# Editing a minibinder against a Bacillus DUF2283 protein

The surface that this minibinder covered on its target, a DUF2283 domain-containing protein from Bacillus, was built mostly from strands, with adjoining loops and a short stretch of helix. It mixed isoleucines and aromatic rings with many acidic side chains. The 84-residue binder met it with helices 2 and 4.

Target sequence: MKRKITYDQTIDIGYIYITPSTENVSIKETIELDVNECINVDIDQENRVAGLELFAEEAEVLRHTPVYEDEYSLRLTDQDVLSTYHLSGVEFHFSKPDHQGLIGFKLVDPLK

Starting binder sequence: QSAEELAREVLRNGPTRRAVRAIGREFLRLGAEYPEVLAAQGYTREEGFAMFKRARRDPAAGLEFAEIYLPFKAAVDEYRRRHQ

Here is the predicted structure of the unmutated complex.
């Protein structure tokens, strides 16, 4: 399973579709990630994260093919994870301790 | 539908998520292509990003963005006429 990932170099904006069939997903709201103003999060009607919109320097990582991907995780670079942030069943992974430099995520199940 | 048509629809009927995204992306694209026109309208590239991010989150900001887009597009069109 591969997620759709887009990057528009002209405007430095990228998008990661977390839900594989996201074109018809009904988005309830878009919010700014509390810890990173360059990441917007699209929240669906069931309060799940449907997609990530990356701006400016945060979008640059999307120029390259992801290092690893499966149904529950995405890794964009080989860099070490130095900080994490949890929102709505998603564990975001960053290369810097201040929640900057998004390098991946995991979909977490609170019952596991 | 062009971003100009969508901006007029936003002004008449209110913002939609799709229209605001399309308008904002075209604003940023034209601003990158015609930086002197963007500057003449009083905006930096950084300000354009900030406006787009806010418009994606707040419908009132989306309406304001449509109001900004139309004069900017007109300035781009005039610039193109003078430099063809």
């Amino acid at each position: 399973m591969k997620r759709k990932i887009t990057y528009d170099q002209t405007i430095d904006i990228g998008y990661i579709y977390i839900t594989p069939s996201t074109e018809n997903v009904s988005i309830k709201e878009t919010i700014e990630l509390d810890v990173n103003e360059c990441i917007n999060v699209d929240i669906d009607q069931e309060n799940r994260v449907a997609g990530l919109e990356l701006f400016a320097e945060e979008a640059e990582v999307l120029r390259h093919t992801p290092v690893y991907e499966d149904e529950y995780s995405l890794r964009l670079t080989d860099q070490d994870v130095l900080s994490t942030y949890h929102l709505s069943g998603v564990e975001f992974h960053f290369s810097k301790p201040d929640h900057q430099g998004l390098i991946g995520f995991k979909l977490v199940d609170p019952l596991k | 539908q062009s971003a100009e048509e969508l901006a007029r629809e936003v002004l008449r009927n209110g913002p939609t998520r799709r229209a605001v995204r399309a308008i904002g992306r075209e604003f940023l694209r034209l601003g990158a292509e015609y930086p002197e026109v963007l500057a003449a309208q009083g905006y930096t590239r950084e300000e354009g990003f900030a406006m787009f991010k806010r418009a994606r989150r707040d419908p009132a900001a989306g309406l304001e963005f449509a109001e900004i887009y139309l004069p900017f597009k007109a300035a781009v069109d005039e610039y193109r006429r003078r430099h063809q």

At the start, binder L28, F49 and F52 lay over a hydrophobic patch formed by target I11, I13 and F55. Around them, binder arginines paired with target D8, D12, E32, D42 and E53.

All structures and binding effects described here were predicted by computation, and none was measured in a laboratory. Each design carried one edit and was compared with its parent, the best design up to that point.

## K53E

K53E, in helix 4, was predicted to be deleterious. The lysine had hydrogen-bonded to the backbone of target E37 and rested against target F55. The variant could not be placed reliably, so its contacts were unknown. Glutamate cannot donate that hydrogen bond, and its charge probably suited this acidic surface poorly. K53 was retained.

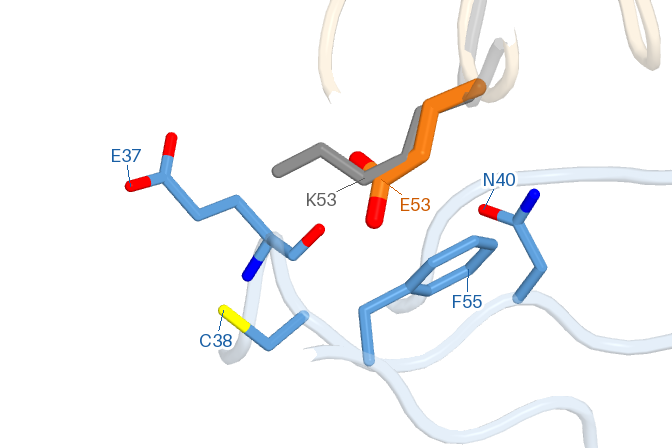
K53E laid onto the parent's pose, with the old side chain in gray, the new one in orange and target E37, C38, N40 and F55 in blue. Dashes in these pictures mark polar contacts in a single prediction; the text goes by what most predictions agree on, which may be fewer bonds.

## R45K

With R45K, also in helix 4, predicted binding was about the same. Arginine had formed a salt bridge with target D12, whereas lysine found no lasting partner, and binder F49 lost contact with target I11. Neither interaction appeared to contribute much. The parent stayed as it was.

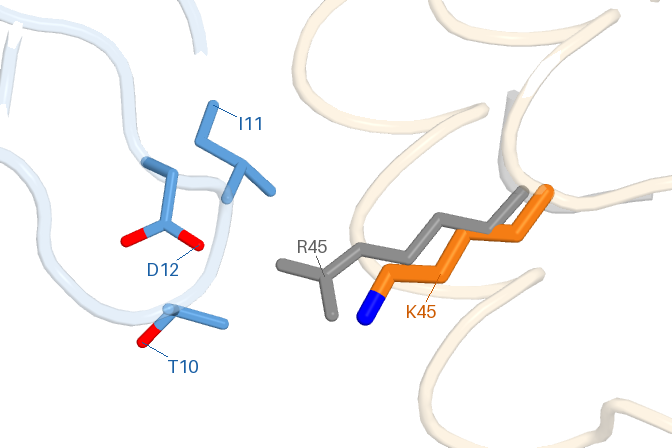
R45K beside target T10, I11 and D12.

## R17P

The design with R17P, in helix 2, was predicted to bind more tightly and became the parent. Proline kept the contact with target I27 but gave up arginine's hydrogen bond to target T30 and salt bridge with target D42. Binder R45, F49 and R57 also lost contacts with target D12, I11 and I31, respectively.

In exchange, binder R18 gained hydrogen bonds to the backbone of target E23 and V25. Proline restricts the local backbone, and it may have helped by positioning its neighbor.

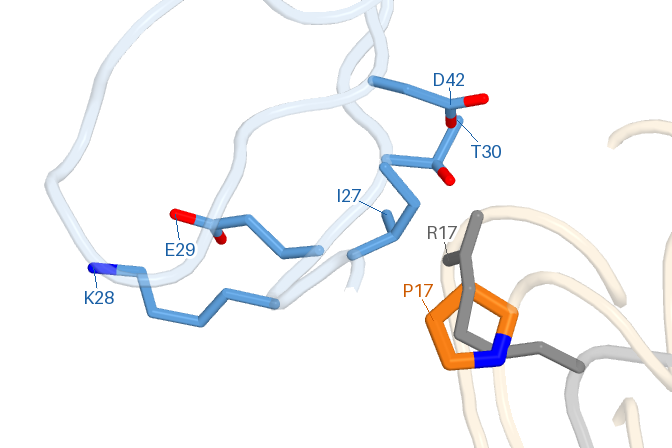
R17P with target I27, T30 and D42.

## K53R

Predicted binding was weaker with K53R in helix 4, so lysine stayed. Arginine leaned on target F55 but lacked lysine's hydrogen bond to the backbone of target E37. A new hydrogen bond from binder R45 to the backbone of target T10 apparently did not compensate. Since the charge was unchanged, side-chain geometry was the likelier cause.

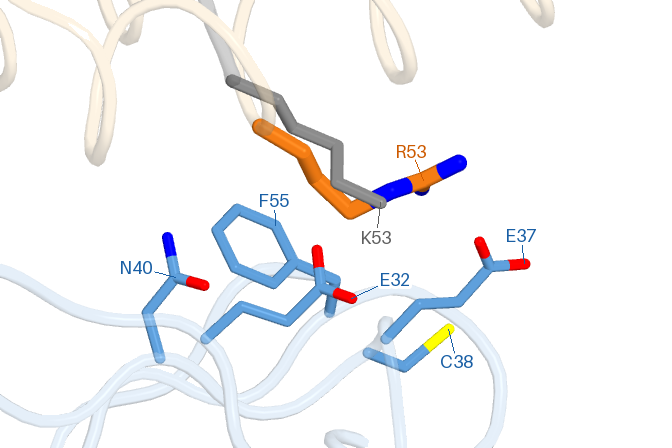
K53R among target E32, E37, N40 and F55.

## R29A

R29A, in helix 2, was expected to give a weaker binder and was not kept. In the parent, R29 formed a salt bridge with target D8, while alanine only grazed target I11. Binder R18 also lost its hydrogen bond to the backbone of target E23. A methyl group probably lacked both the reach and the charge for this position.

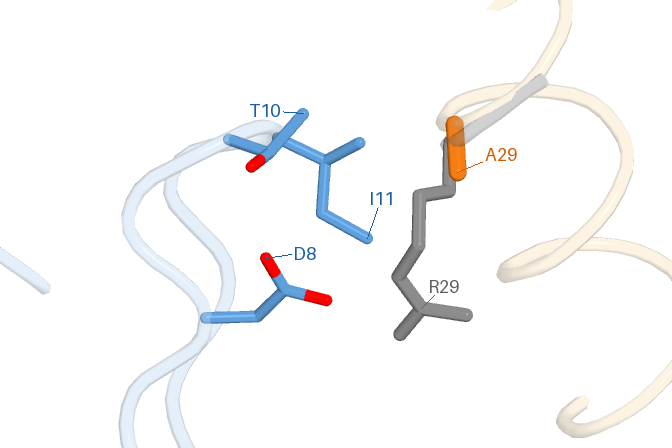
R29A near target D8, T10 and I11.

## F52Y

F52Y, in helix 4, was predicted to be beneficial and was carried forward. Tyrosine preserved the ring's packing against target I13 and F55 and added packing and a hydrogen bond with target E53. Its hydroxyl seemed well suited to a spot where the hydrophobic patch bordered a carboxylate.

Helix 2 gained contacts too: binder R21 formed a hydrogen bond to target Y15 and a salt bridge with target D42, and binder R25 reached target I13.

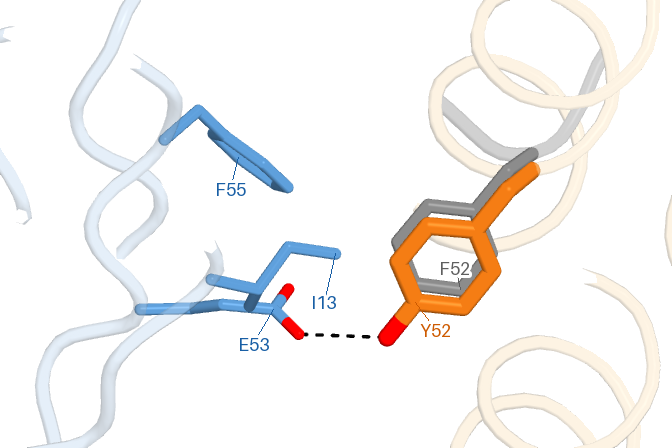
F52Y with target I13, E53 and F55.

## R29F

The R29F design was predicted to bind more weakly, leaving the parent unchanged. Phenylalanine touched target T10, replacing arginine's salt bridge with target D8 and contact with target I11. The contacts just gained by binder R21 and R25 disappeared as well. Taken with R29A, this suggested that nonpolar side chains, small or large, were poor substitutes for the charge pair.

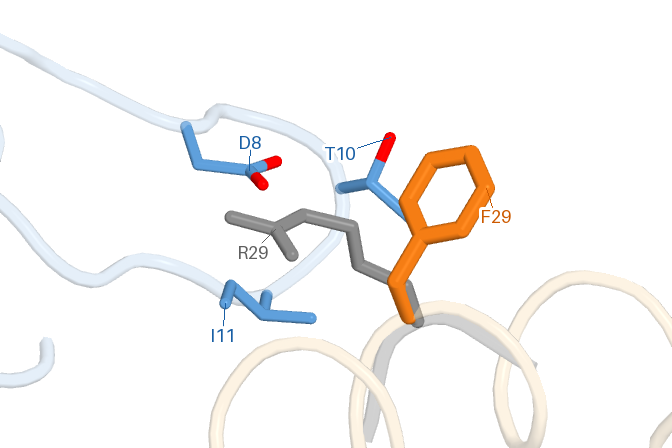
R29F beside target D8, T10 and I11.

## K53R

On the R17P+F52Y parent, K53R was predicted to be neutral and was not adopted. Lysine and arginine both lay against target F55. This time lysine had no hydrogen bond to target E37 to lose, which may explain the difference from the earlier comparison.

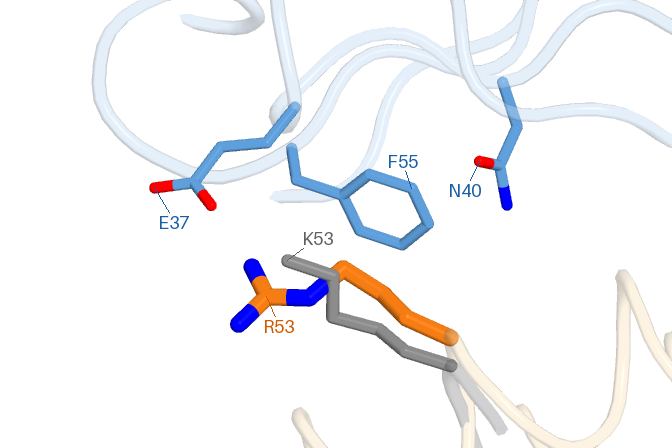
K53R near target E37, N40 and F55.

## Y52R

Predicted binding was far weaker with Y52R in helix 4. Tyrosine had contacted target I13, E53 and F55 and hydrogen-bonded to that glutamate, while the variant yielded no trustworthy binding geometry. Although arginine could in principle pair with target E53, the position seemed to need the aromatic ring that phenylalanine and tyrosine shared. Y52 stayed.

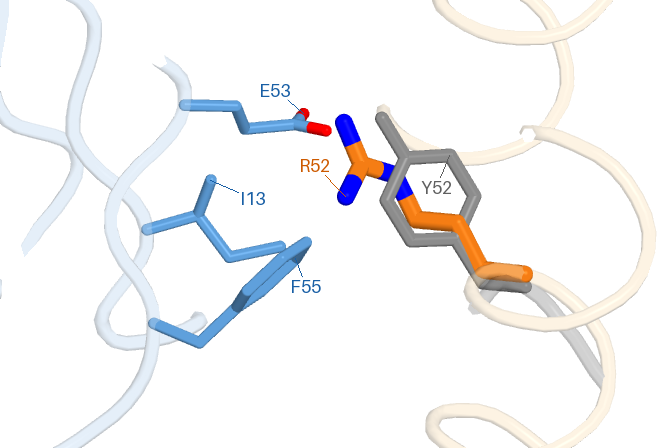
Y52R laid onto the parent's pose, with target I13, E53 and F55.

## L28V

The design with L28V, in helix 2, was expected to be a much weaker binder and was set aside. Valine still touched target I11, as leucine had, but binder R25 lost its contact with target I11 and its salt bridge with target E53. These changes did not readily explain so large an effect. Valine is shorter and favors helices less, so looser packing or a less stable helix may have contributed.

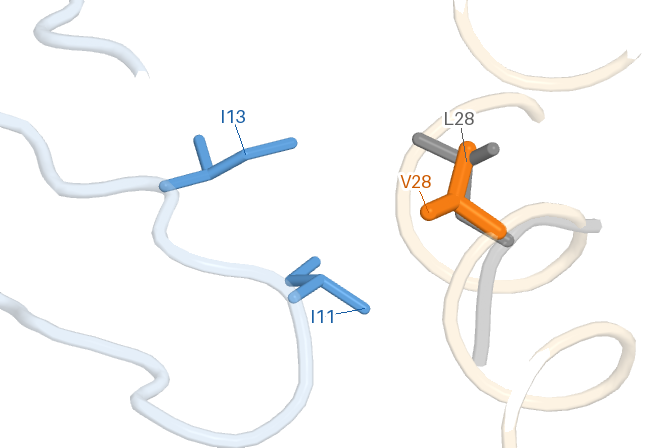
L28V next to target I11 and I13.

## R25I

Predicted binding was stronger with R25I in helix 2, and this design became the parent. Isoleucine kept arginine's contacts with target I11 and I13 without the salt bridge to target E53. Binder K53 regained its hydrogen bond to the backbone of target E37, while binder R21 lost its hydrogen bond to target Y15 and salt bridge with target D42.

A compact nonpolar side chain probably matched the target's isoleucines better than a flexible, charged one. Exposed salt bridges compete with water and can be worth less than they appear.

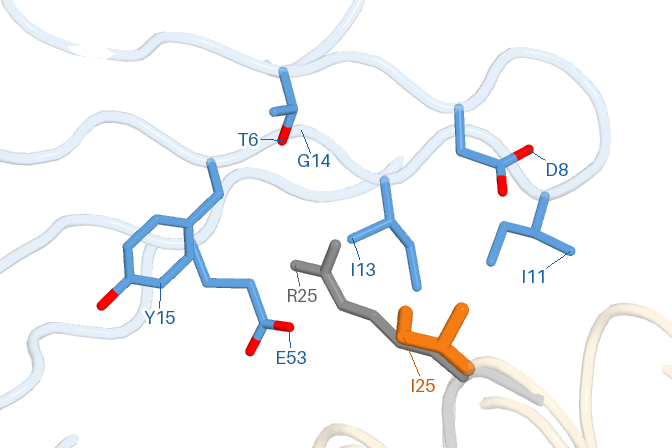
R25I with target D8, I11, I13, Y15 and E53.

## R18Q

R18Q, in helix 2, left predicted binding essentially unchanged, and arginine was retained. Glutamine gave up the hydrogen bonds to the backbone of target E23 and V25 and settled against target I27. Either the new contact compensated or those bonds mattered little, a reason for caution in crediting them for the effect of R17P.

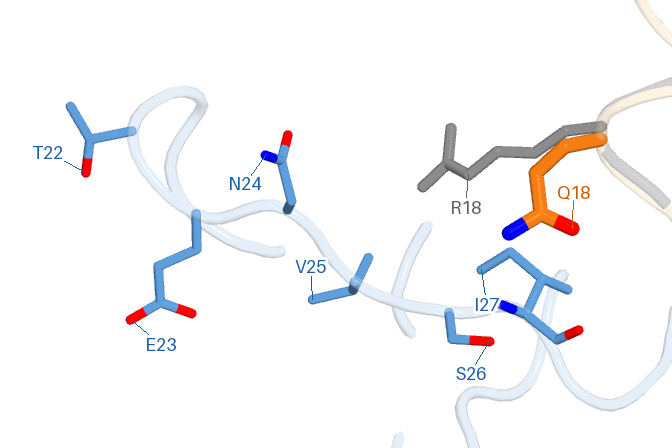
R18Q alongside target E23, V25 and I27.

## R21K

R21K, also in helix 2, was predicted to be deleterious and was dropped. Both side chains rested on target Y15, but only arginine hydrogen-bonded to target Y17. Binder K53 also lost its bond to the backbone of target E37. Arginine's longer reach and broad guanidinium group plausibly let it engage both tyrosines at once.

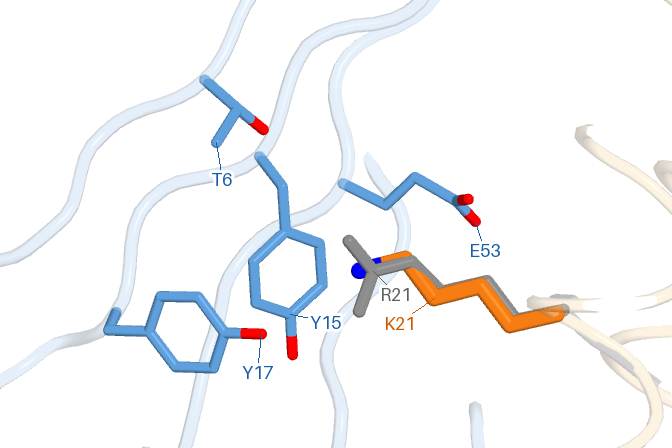
R21K near target T6, Y15, Y17 and E53.

## K53R

On the R17P+F52Y+R25I parent, the K53R design was predicted to bind about as tightly. Arginine reproduced both the hydrogen bond to the backbone of target E37 and the contact with target F55, so it offered nothing evidently new. Lysine remained.

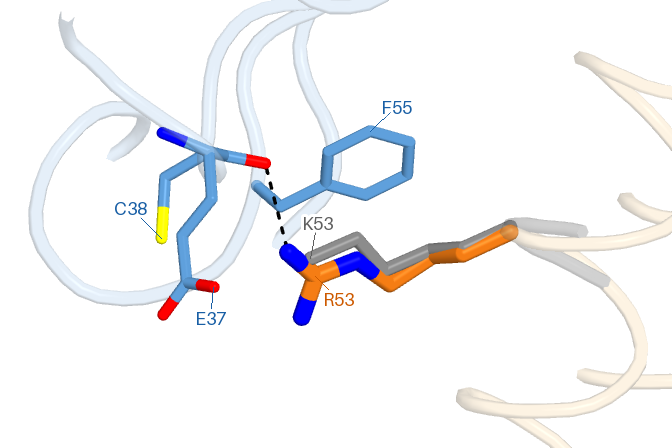
K53R with target E37, C38 and F55.

## R57L

The design with R57L, in helix 4, was expected to be a stronger binder and became the parent. Arginine had touched target E32 and formed a salt bridge with it. Leucine instead lay along the target strand at T30, I31 and E32. Broader packing apparently outweighed the lost charge pair, since even threonine and glutamate offer carbon atoms for a leucine to cover.

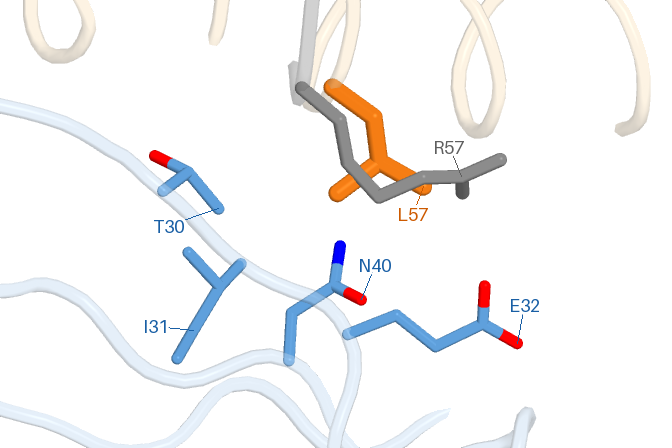
R57L beside target T30, I31, E32 and N40.

## F49L

F49L, in helix 4, was predicted to be neutral and was not carried forward. Phenylalanine had spanned target I13 and F55, whereas leucine reached only the latter, which seemed to be enough. Binder K53 also lost its hydrogen bond to the backbone of target E37, suggesting that this bond was not always needed.

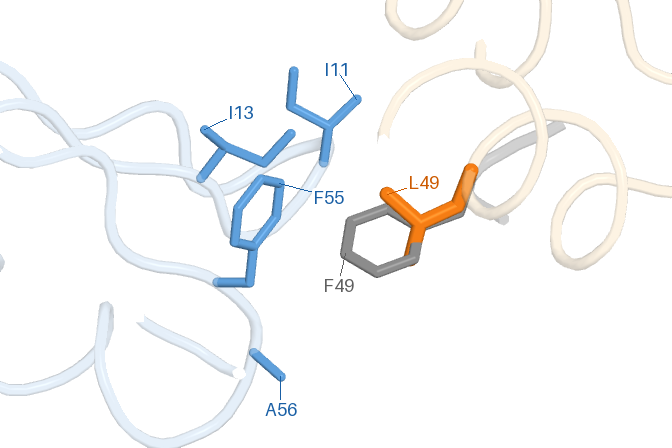
F49L among target I11, I13, F55 and A56.

## K53R

With R57L now in the parent, K53R made no appreciable difference to predicted binding. Either residue hydrogen-bonded to the backbone of target E37 and sat against target F55, so the two appeared interchangeable here. The parent was kept.

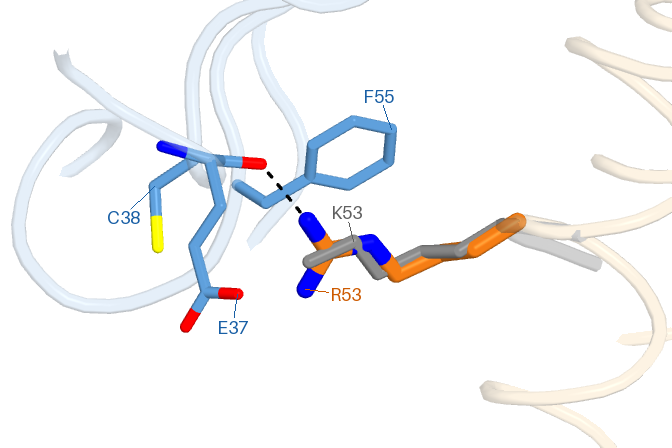
K53R next to target E37, C38 and F55.

## The resulting design

The best design of the series carried R17P+R25I+F52Y+R57L. It was predicted to bind far more tightly than the start, and its interface was modelled with confidence.

Final binder sequence: QSAEELAREVLRNGPTPRAVRAIGIEFLRLGAEYPEVLAAQGYTREEGFAMYKRARLDPAAGLEFAEIYLPFKAAVDEYRRRHQ

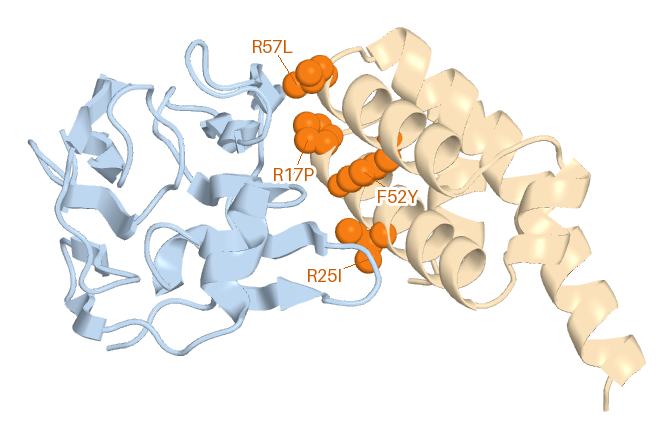
The whole final complex, with the target in pale blue, the binder in pale orange and the side chains that differ from the start as orange spheres.

## What this target wants from a binder

The predictions favored nonpolar cover for target I11, I13 and F55, supplied by binder I25, L28, F49 and Y52. Position 52 did best with tyrosine, whose ring covered the patch while its hydroxyl could reach target E53. Position 28 strongly preferred leucine to valine, whereas position 49 accepted phenylalanine or leucine. Beyond that patch, the predictions favored binder P17 against target I27 and binder L57 along target T30 to E32.

Positive charge was favored at selected binder positions: R29 facing target D8, R21 at target Y15 and Y17, and lysine at position 53, where arginine was equivalent in the later parents. Binder R56 paired with target D42 and E53 but was never edited, so its contribution was untested. Binder positions 18 and 45 tolerated glutamine and lysine, respectively.

The choices to avoid in the binder, by these predictions, were above all arginine at 52 and valine at 28, followed by glutamate at 53, alanine or phenylalanine at 29 and lysine at 21. Preserving every salt bridge was not favored either: despite the target's acidity, predicted binding was stronger when the arginines at binder positions 17, 25 and 57 gave way to nonpolar residues.